The target is the chi subunit of DNA polymerase III from Gammaproteobacteria.

Target sequence: MTQVDFYVLPETTSEARWLFACRLIEKVQRMGMDILVAVDNPEQAREFDELLWTFKPESFIPHQLLDIQQPAPVQITYNQESGNHQGLLLNLSSGIPPYFDRFARLSEIVIQEEKALKTSRERFSFYKGRGYPIETRKL

Starting minibinder: QALSASEREARRAATREQVLALLESPEYREPARSQDALTRNELRAAFKLEIIRQGGDRDDLRTLIRTLREYWASQ

Folding the sequences together gives this model.
């Protein structure tokens, strides 16, 4: 059953959320878990891909946009396709990916911005109401 | 110690010119024209190493990645 983690940041900006996501990906990828990153559109996918290249000069995380022909341990999707990964789903999208329960772990990252807090509370209620195990990690 | 806005702009221009020159160098010219996603990622990694080795910072890496994106979009 998917383990859900909510990372509650003190910051208020989407930039902080994405930087935390990059650090989480680096840590988890080093542990050998495959990772799917869900975003909303091709522009966000490109921007997050660029951030993974640039957020930490010494970090070389093997990653690709979702591509059936050329797998990588970290993949980025924007179109409700999940590929073959089953490890960590990192949800940077505006919704709950319908395939989330195929993953061993699901991570949500919460910033202190009014709309983001509302969305995060709705997602928490959704997972809790369906009996998924949830841990909240305040940072 | 921080660079001024005009110094940052000049550094970005220099980095862009370096990246474009690498793309036309004998070592990289052939793979630079590839449409293959894996080949393109190998170039990103190789050029990132070049920038880091010369003391480049996050802004230089951002310039690198954006220059490559623009180059391949023009192909």
């Amino acid at each position: 059953m998917t383990q859900v983690d909510f990372y509650v940041l003190p910051e208020t900006t989407s930039e902080a959320r994405w930087l935390f996501a990059c650090r989480l990906i680096e840590k988890v990828q080093r542990m050998g878990m495959d990772i799917l990153v869900a975003v909303d559109n091709p522009e966000q996918a490109r921007e997050f891909d660029e951030l993974l290249w640039t957020f930490k000069p010494e970090s070389f995380i093997p990653h690709q946009l979702l591509d059936i022909q050329q797998p990588a341990p970290v993949q980025i999707t924007y179109n409700q396709e999940s590929g073959n990964h089953q490890g960590l789903l990192l949800n940077l999208s505006s919704g709950i990916p319908p395939y989330f329960d195929r993953f061993a772990r699901l991570s949500e990252i919460v910033i202190q911005e009014e709309k983001a807090l509302k969305t995060s509370r709705e997602r928490f209620s959704f997972y809790k109401g369906r009996g998924y195990p949830i841990e909240t990690r305040k940072l | 110690q921080a660079l001024s806005a005009s110094e940052r702009e000049a550094r970005r221009a220099a980095t862009r010119e370096q990246v474009l020159a690498l793309l036309e160098s004998p070592e990289y010219r052939e793979p630079a024209r590839s449409q293959d996603a894996l080949t393109r990622n190998e170039l990103r990694a190789a050029f990132k190493l070049e920038i880091i080795r010369q003391g480049g910072d996050r802004d230089d890496l951002r310039t690198l990645i954006r220059t490559l994106r623009e180059y391949w979009a023009s192909q």

All structures and binding outcomes here are computational predictions, and none has been measured.

## Variant 1: position 45

Ala45Gly is predicted to destabilize the complex, so the starting design remains the baseline. Binder Ala45, in helix 3, rests against target Trp53 and Phe60. Glycine only grazes these rings, and binder Ile52 also loses contact with Phe60. Removing the methyl group probably costs both nonpolar contact and helix stability.

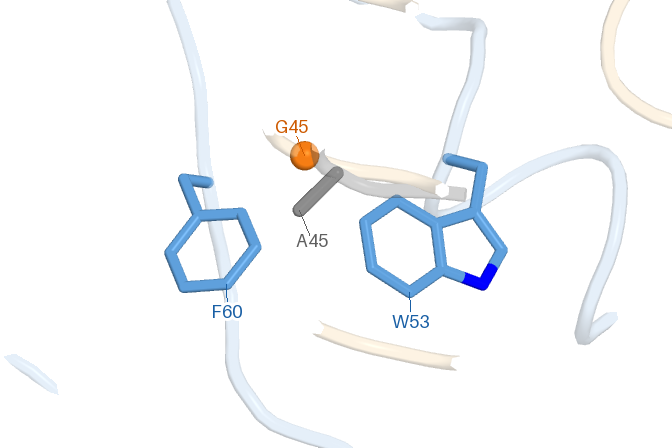
Ala45Gly beside target Trp53 and Phe60, with the old side chain gray, the new one orange and target residues blue. The close-ups each come from a single predicted structure, whose polar contacts are dashed; the text follows the consensus of the predictions, so the two can differ.

## Variant 2: position 52

Predicted affinity following Ile52Val turns out higher, and this variant becomes the baseline. In helix 3, isoleucine touches target Pro57 and Phe60, while the shorter valine reaches only Pro57. The contacts do not explain the gain.

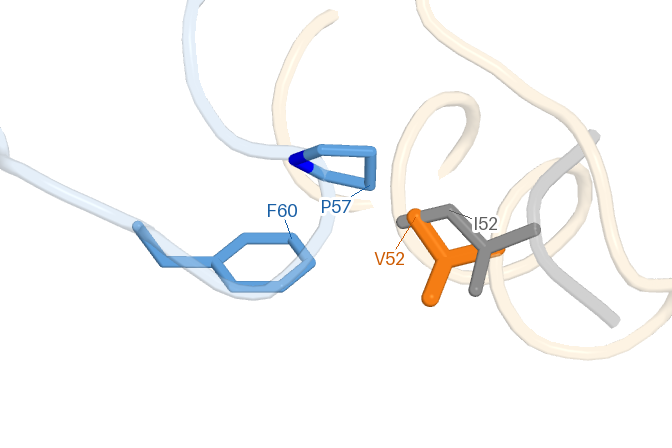
Ile52Val with target Pro57 and Phe60.

## Variant 3: positions 44, 52 and 69

In a word, the prediction for Arg44Ile, Val52Ile and Arg69Gln together is better, and all three are carried into the baseline.

In helix 4, Arg69 forms a salt bridge with target Glu50 but sits near the like charge of target Arg46. Neutral glutamine gives up that bridge and hydrogen-bonds to target Asp49 and to the side chain and backbone of Arg46, plausibly relieving repulsion. Ile44 keeps arginine's contact with target Trp53, and Ile52 keeps valine's with target Pro57.

Elsewhere, binder Ala37 gains contact with target Gln64 and a backbone hydrogen bond to Gln70. Binder Ala45 now favors target Phe60 over Trp53, and binder Lys48 stops nestling against Pro57. This comparison cannot credit any one mutation.

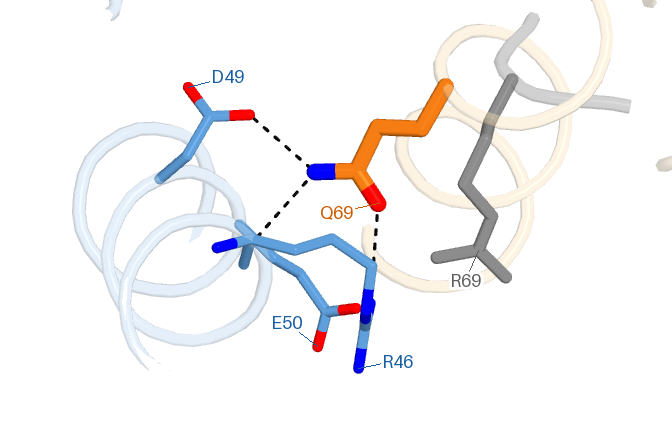
Arg69Gln with target Arg46, Asp49 and Glu50.

## Variant 4: position 48

Consider Lys48Met. Relative to the baseline, predicted affinity is sharply lowered. Lys48, in helix 3, lies against target Trp53 and hydrogen-bonds to the backbone of Trp53, Pro57 and Ser59. With methionine, the binder cannot be placed reliably. Methionine offers similar length but no amino group, suggesting that those hydrogen bonds anchor the complex.

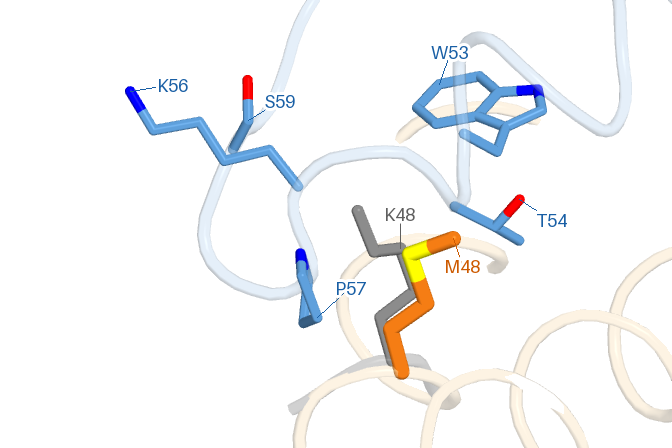
Lys48Met laid onto the baseline's pose, with target Trp53, Thr54, Lys56, Pro57 and Ser59.

## Variant 5: position 44

Ile44Tyr is predicted to destabilize the complex severely and is dropped. Ile44 leans from helix 3 onto target Trp53, while the tyrosine variant has no dependable binding geometry. Flexible arginine also makes this contact, so the difficulty may be tyrosine's broad, rigid ring.

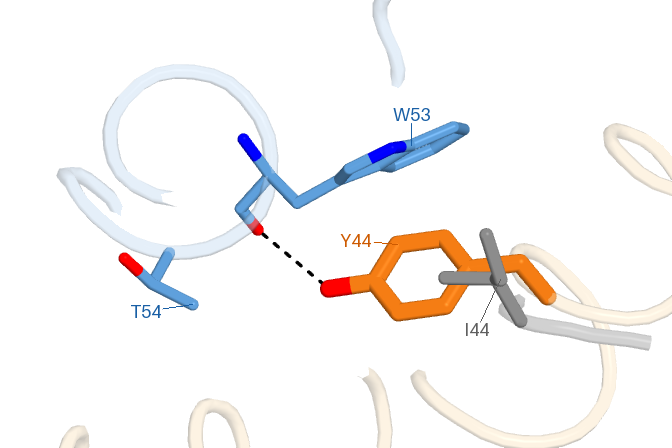
Ile44Tyr with target Trp53 and Thr54.

## Variant 6: position 52

Computed affinity following Ile52Val turns out much lower, so isoleucine stays. Both side chains touch target Pro57, but with valine, binder Ala37 leaves target Gln64 and binder Gln69 loses its hydrogen bonds to target Arg46. The same mutation helps in variant 2, so its effect appears to depend on the residues at 44 and 69, perhaps through a shift in how the binder sits.

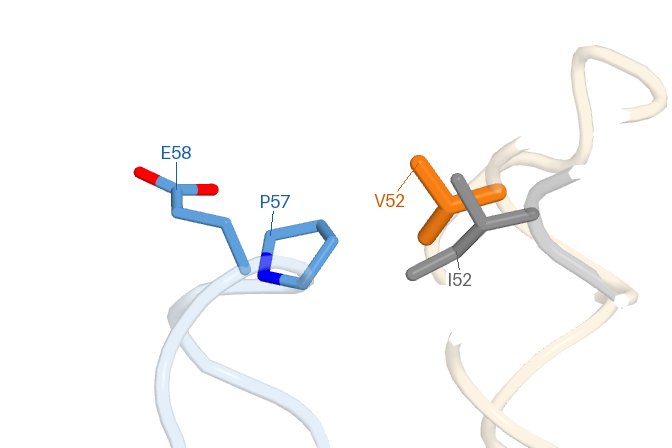
Ile52Val with target Pro57 and Glu58.

## Variant 7: position 69

Summed up briefly, the prediction for Gln69Leu is far worse, and the baseline holds. Glutamine hydrogen-bonds to target Arg46 and Asp49, whereas the leucine variant yields no trustworthy complex. Leucine's side chain cannot make such bonds and is probably a poor neighbor for these charged groups.

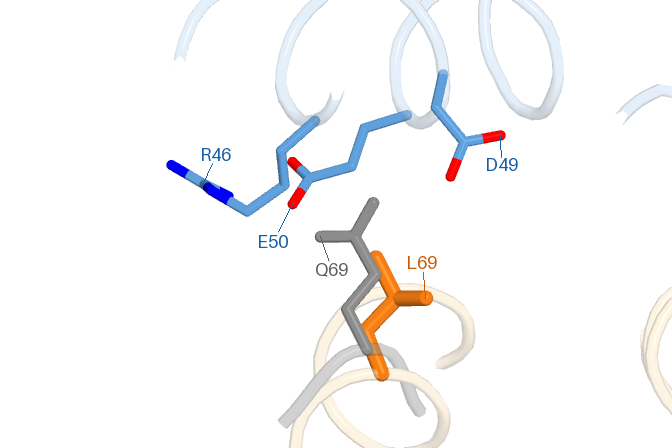
Gln69Leu with target Arg46, Asp49 and Glu50.

## Variant 8: positions 41, 58 and 69

Consider Asn41Met, Arg58Gln and Gln69Arg together. Modelled affinity falls far below the baseline, and none is kept. In helix 3, Met41 retains contact with target Trp53 and Pro62 and touches His63, but loses asparagine's hydrogen bond to the His63 backbone. In helix 4, Gln58 preserves the hydrogen bond to the target's Thr54 backbone and also rests against that residue.

Arg69 forms a salt bridge with target Asp49 and still bonds to the Arg46 backbone, but no longer to its side chain. Binder Ala37 also leaves target Gln64. The lost hydrogen bonds may matter, though their effects cannot be separated.

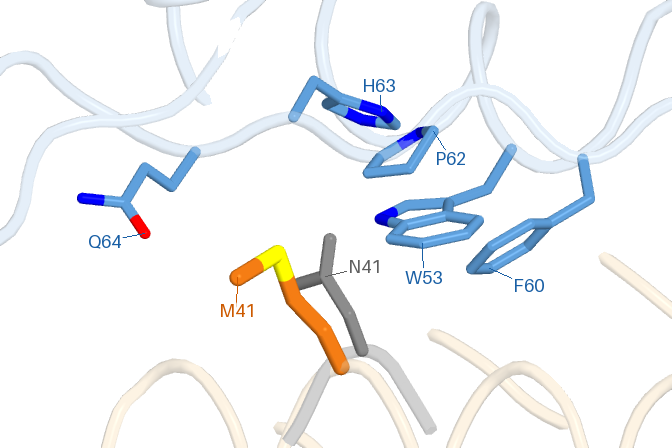
Asn41Met with target Trp53, Phe60, Pro62, His63 and Gln64.

## Variant 9: positions 49, 58 and 69

Leu49Ala, Arg58Gln and Gln69Arg are predicted to destabilize the complex greatly, leaving the baseline in place. Neither residue at binder position 49, in helix 3, touches the target consistently, and Gln58 keeps the bond to target Thr54. Arg69 forms salt bridges with target Asp49 and Glu50 but loses the bond to the Arg46 side chain, and binder Ala37 again leaves target Gln64. The mutations shared with variant 8 are suspects, and added salt bridges do not guarantee a better prediction.

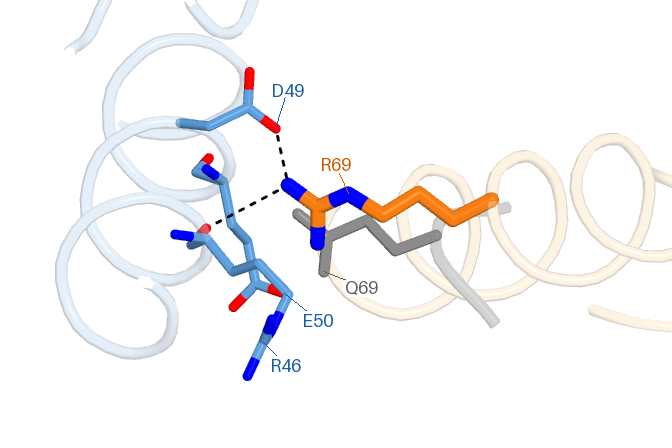
Gln69Arg with target Arg46, Asp49 and Glu50.

## Variant 10: positions 45, 48 and 62

Expected affinity following Ala45Leu, Lys48Arg and Arg62Asn turns out far lower, and the set is discarded. In the baseline, Ala45 touches target Phe60, Lys48 bonds to the target backbone, and Arg62 in helix 4 lies against target Glu50. The variant's placement is uncertain. Leucine could crowd Phe60, arginine's wider tip could misfit the lysine site, or asparagine could fall short of Glu50.

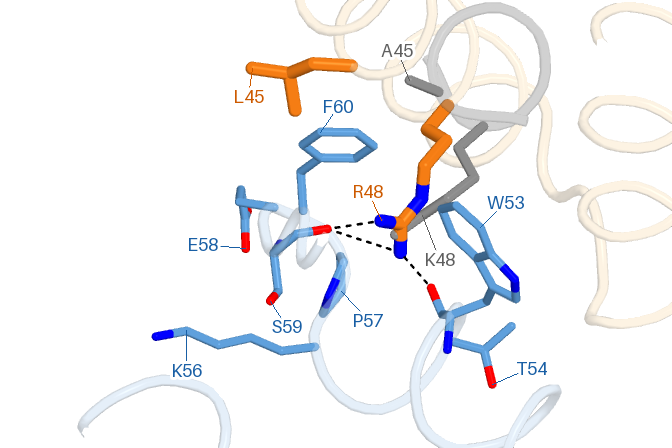
Lys48Arg and Ala45Leu with target Trp53, Pro57, Ser59, Phe60 and their neighbors.

## Variant 11: position 66

The short verdict on Arg66Lys is a much worse prediction, so arginine remains. Arg66, in helix 4, forms a salt bridge with target Glu50 despite lying near target Arg46. Lysine avoids that like charge and still touches Glu50, but the bridge disappears, as does binder Gln69's bond to the Arg46 side chain. Arginine's reach and geometry seem to matter beyond its charge.

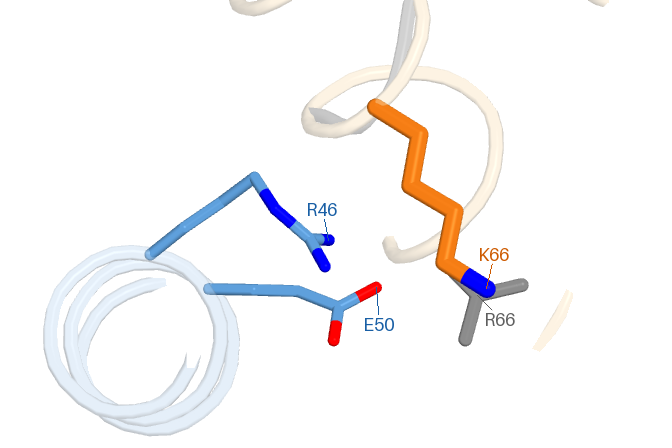
Arg66Lys with target Arg46 and Glu50.

## Variant 12: positions 36, 41 and 66

Consider Asp36Glu, Asn41Thr and Arg66Asn. Predicted affinity drops steeply, and the baseline stands. Binder Asp36, in a loop, only brushes target Gln70, whereas Asn41 bonds to the target's His63 backbone and Arg66 pairs with target Glu50. No credible binding mode emerges for the variant. Losing the salt bridge would fit variant 11, but the other mutations may contribute.

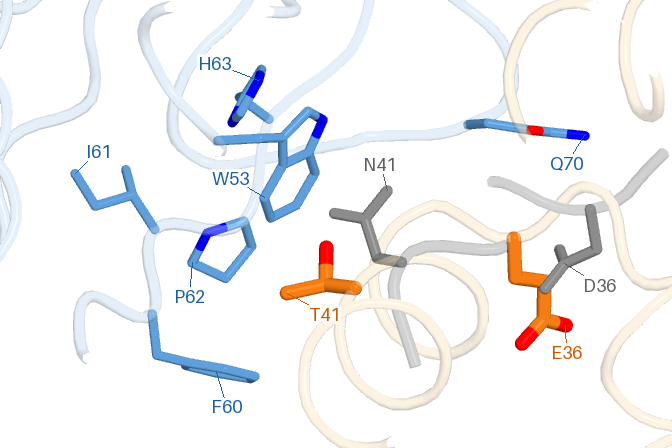
Asn41Thr and Asp36Glu with target Trp53, Phe60, Ile61, Pro62, His63 and Gln70.

## Variant 13: positions 41, 52 and 65

Asn41Asp, Ile52Leu and Ile65Ala are computed to destabilize the complex badly and are not retained. The binder's position becomes unclear. Aspartate lacks the amide that Asn41 presents to target His63, leucine reshapes the surface facing target Pro57, and alanine removes most of the helix 4 side chain that covers target Glu50 and Trp53. Any of these could be responsible.

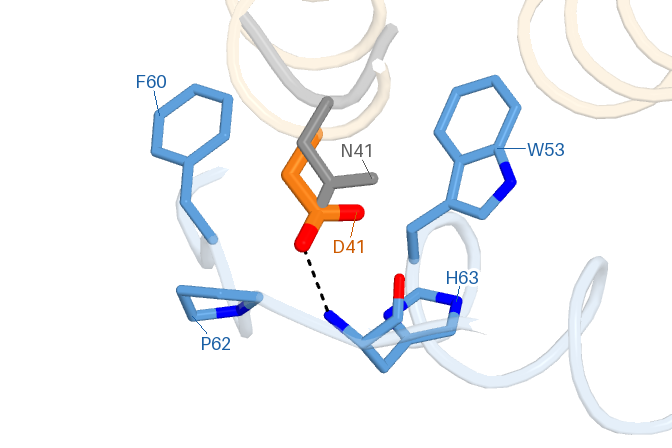
Asn41Asp with target Trp53, Phe60, Pro62 and His63.

## Variant 14: positions 37, 48 and 61

Modelled affinity following Ala37Gln, Lys48Ser and Leu61Val turns out far lower, so the baseline is unchanged. Ala37 in helix 3 meets target Gln64 and Gln70, and Leu61 in helix 4 rests on target Pro57. The variant cannot be positioned with confidence. Serine is probably too short to make Lys48's bonds to the target backbone, consistent with variant 4, although it is not tested alone.

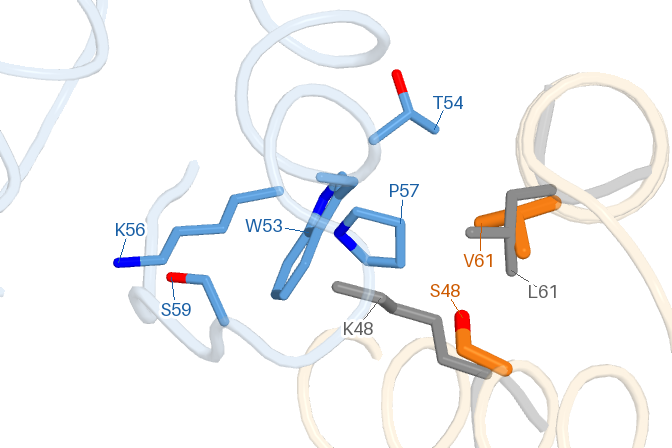
Lys48Ser and Leu61Val laid onto the baseline's pose, with target Trp53, Thr54, Lys56, Pro57 and Ser59.

## Variant 15: positions 44, 58 and 66

Put briefly, Ile44Leu, Arg58His and Arg66Ile are predicted to be much worse, and all are set aside. No reliable complex is obtained. Leucine changes the shape facing target Trp53, histidine may not reach the target's Thr54 backbone, and isoleucine cannot form a salt bridge with target Glu50. Their individual costs are unknown.

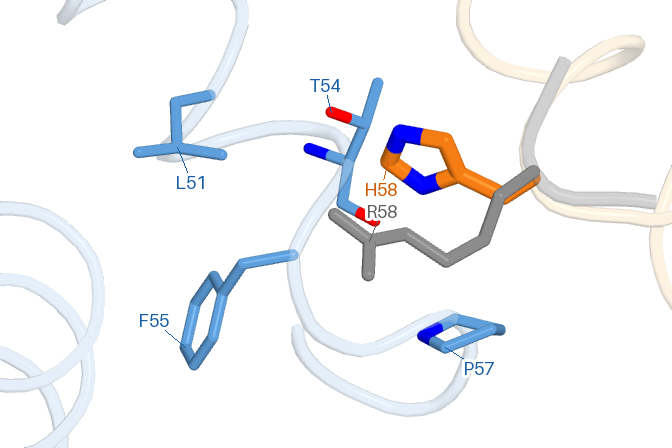
Arg58His with target Leu51, Thr54, Phe55 and Pro57.

## Variant 16: position 61

Consider Leu61Glu. Expected affinity is greatly lowered relative to the baseline, which keeps its leucine. Leu61 makes nonpolar contact with target Pro57, while the glutamate variant has no well-defined placement. Pressing a carboxylate against the proline ring probably costs hydration with little in return.

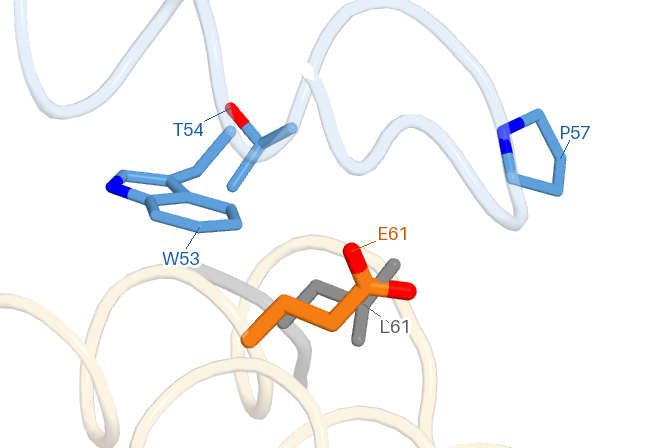
Leu61Glu with target Trp53, Thr54 and Pro57.

## What the predictions favor

The best design is variant 3, which differs from the start by Arg44Ile and Arg69Gln. It is predicted to bind far better than the start, with a confidently modelled interface.

Final sequence: QALSASEREARRAATREQVLALLESPEYREPARSQDALTRNELIAAFKLEIIRQGGDRDDLRTLIRTLQEYWASQ

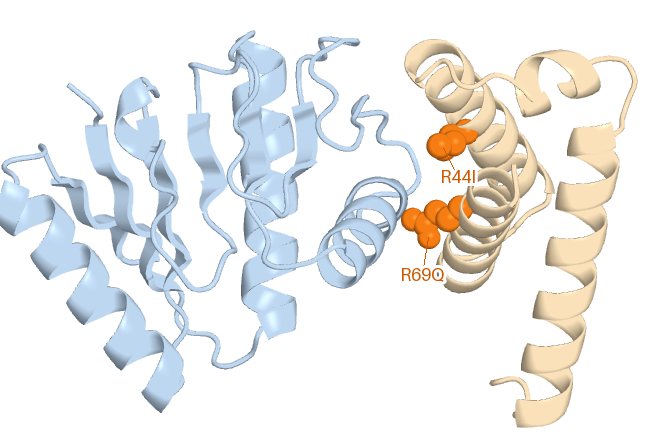
The final complex, with the target pale blue, the binder pale orange and side chains that differ from the start as orange spheres.

The predictions favor a binder whose helices 3 and 4 cover target Trp53, Pro57 and Phe60 with aliphatic side chains: Ile44, Ala45, Ile52, Leu61 and Ile65. Tyrosine at 44, glycine at 45 and glutamate at 61 are best avoided. The choice at 52 depends on context, with isoleucine preferred alongside Ile44 and Gln69.

Around this patch, the predictions favor well-placed polar groups. Binder Lys48 supplies an amino group to the target backbone, Arg66 pairs with target Glu50, and neutral Gln69 links target Arg46 and Asp49. Methionine at 48, lysine at 66 and leucine at 69 each carry a large predicted cost. Binder Ala37, Asn41 and Arg58 add hydrogen bonds to target Gln70, His63 and Thr54, respectively, though these positions are changed only in combination, so their individual importance is less certain.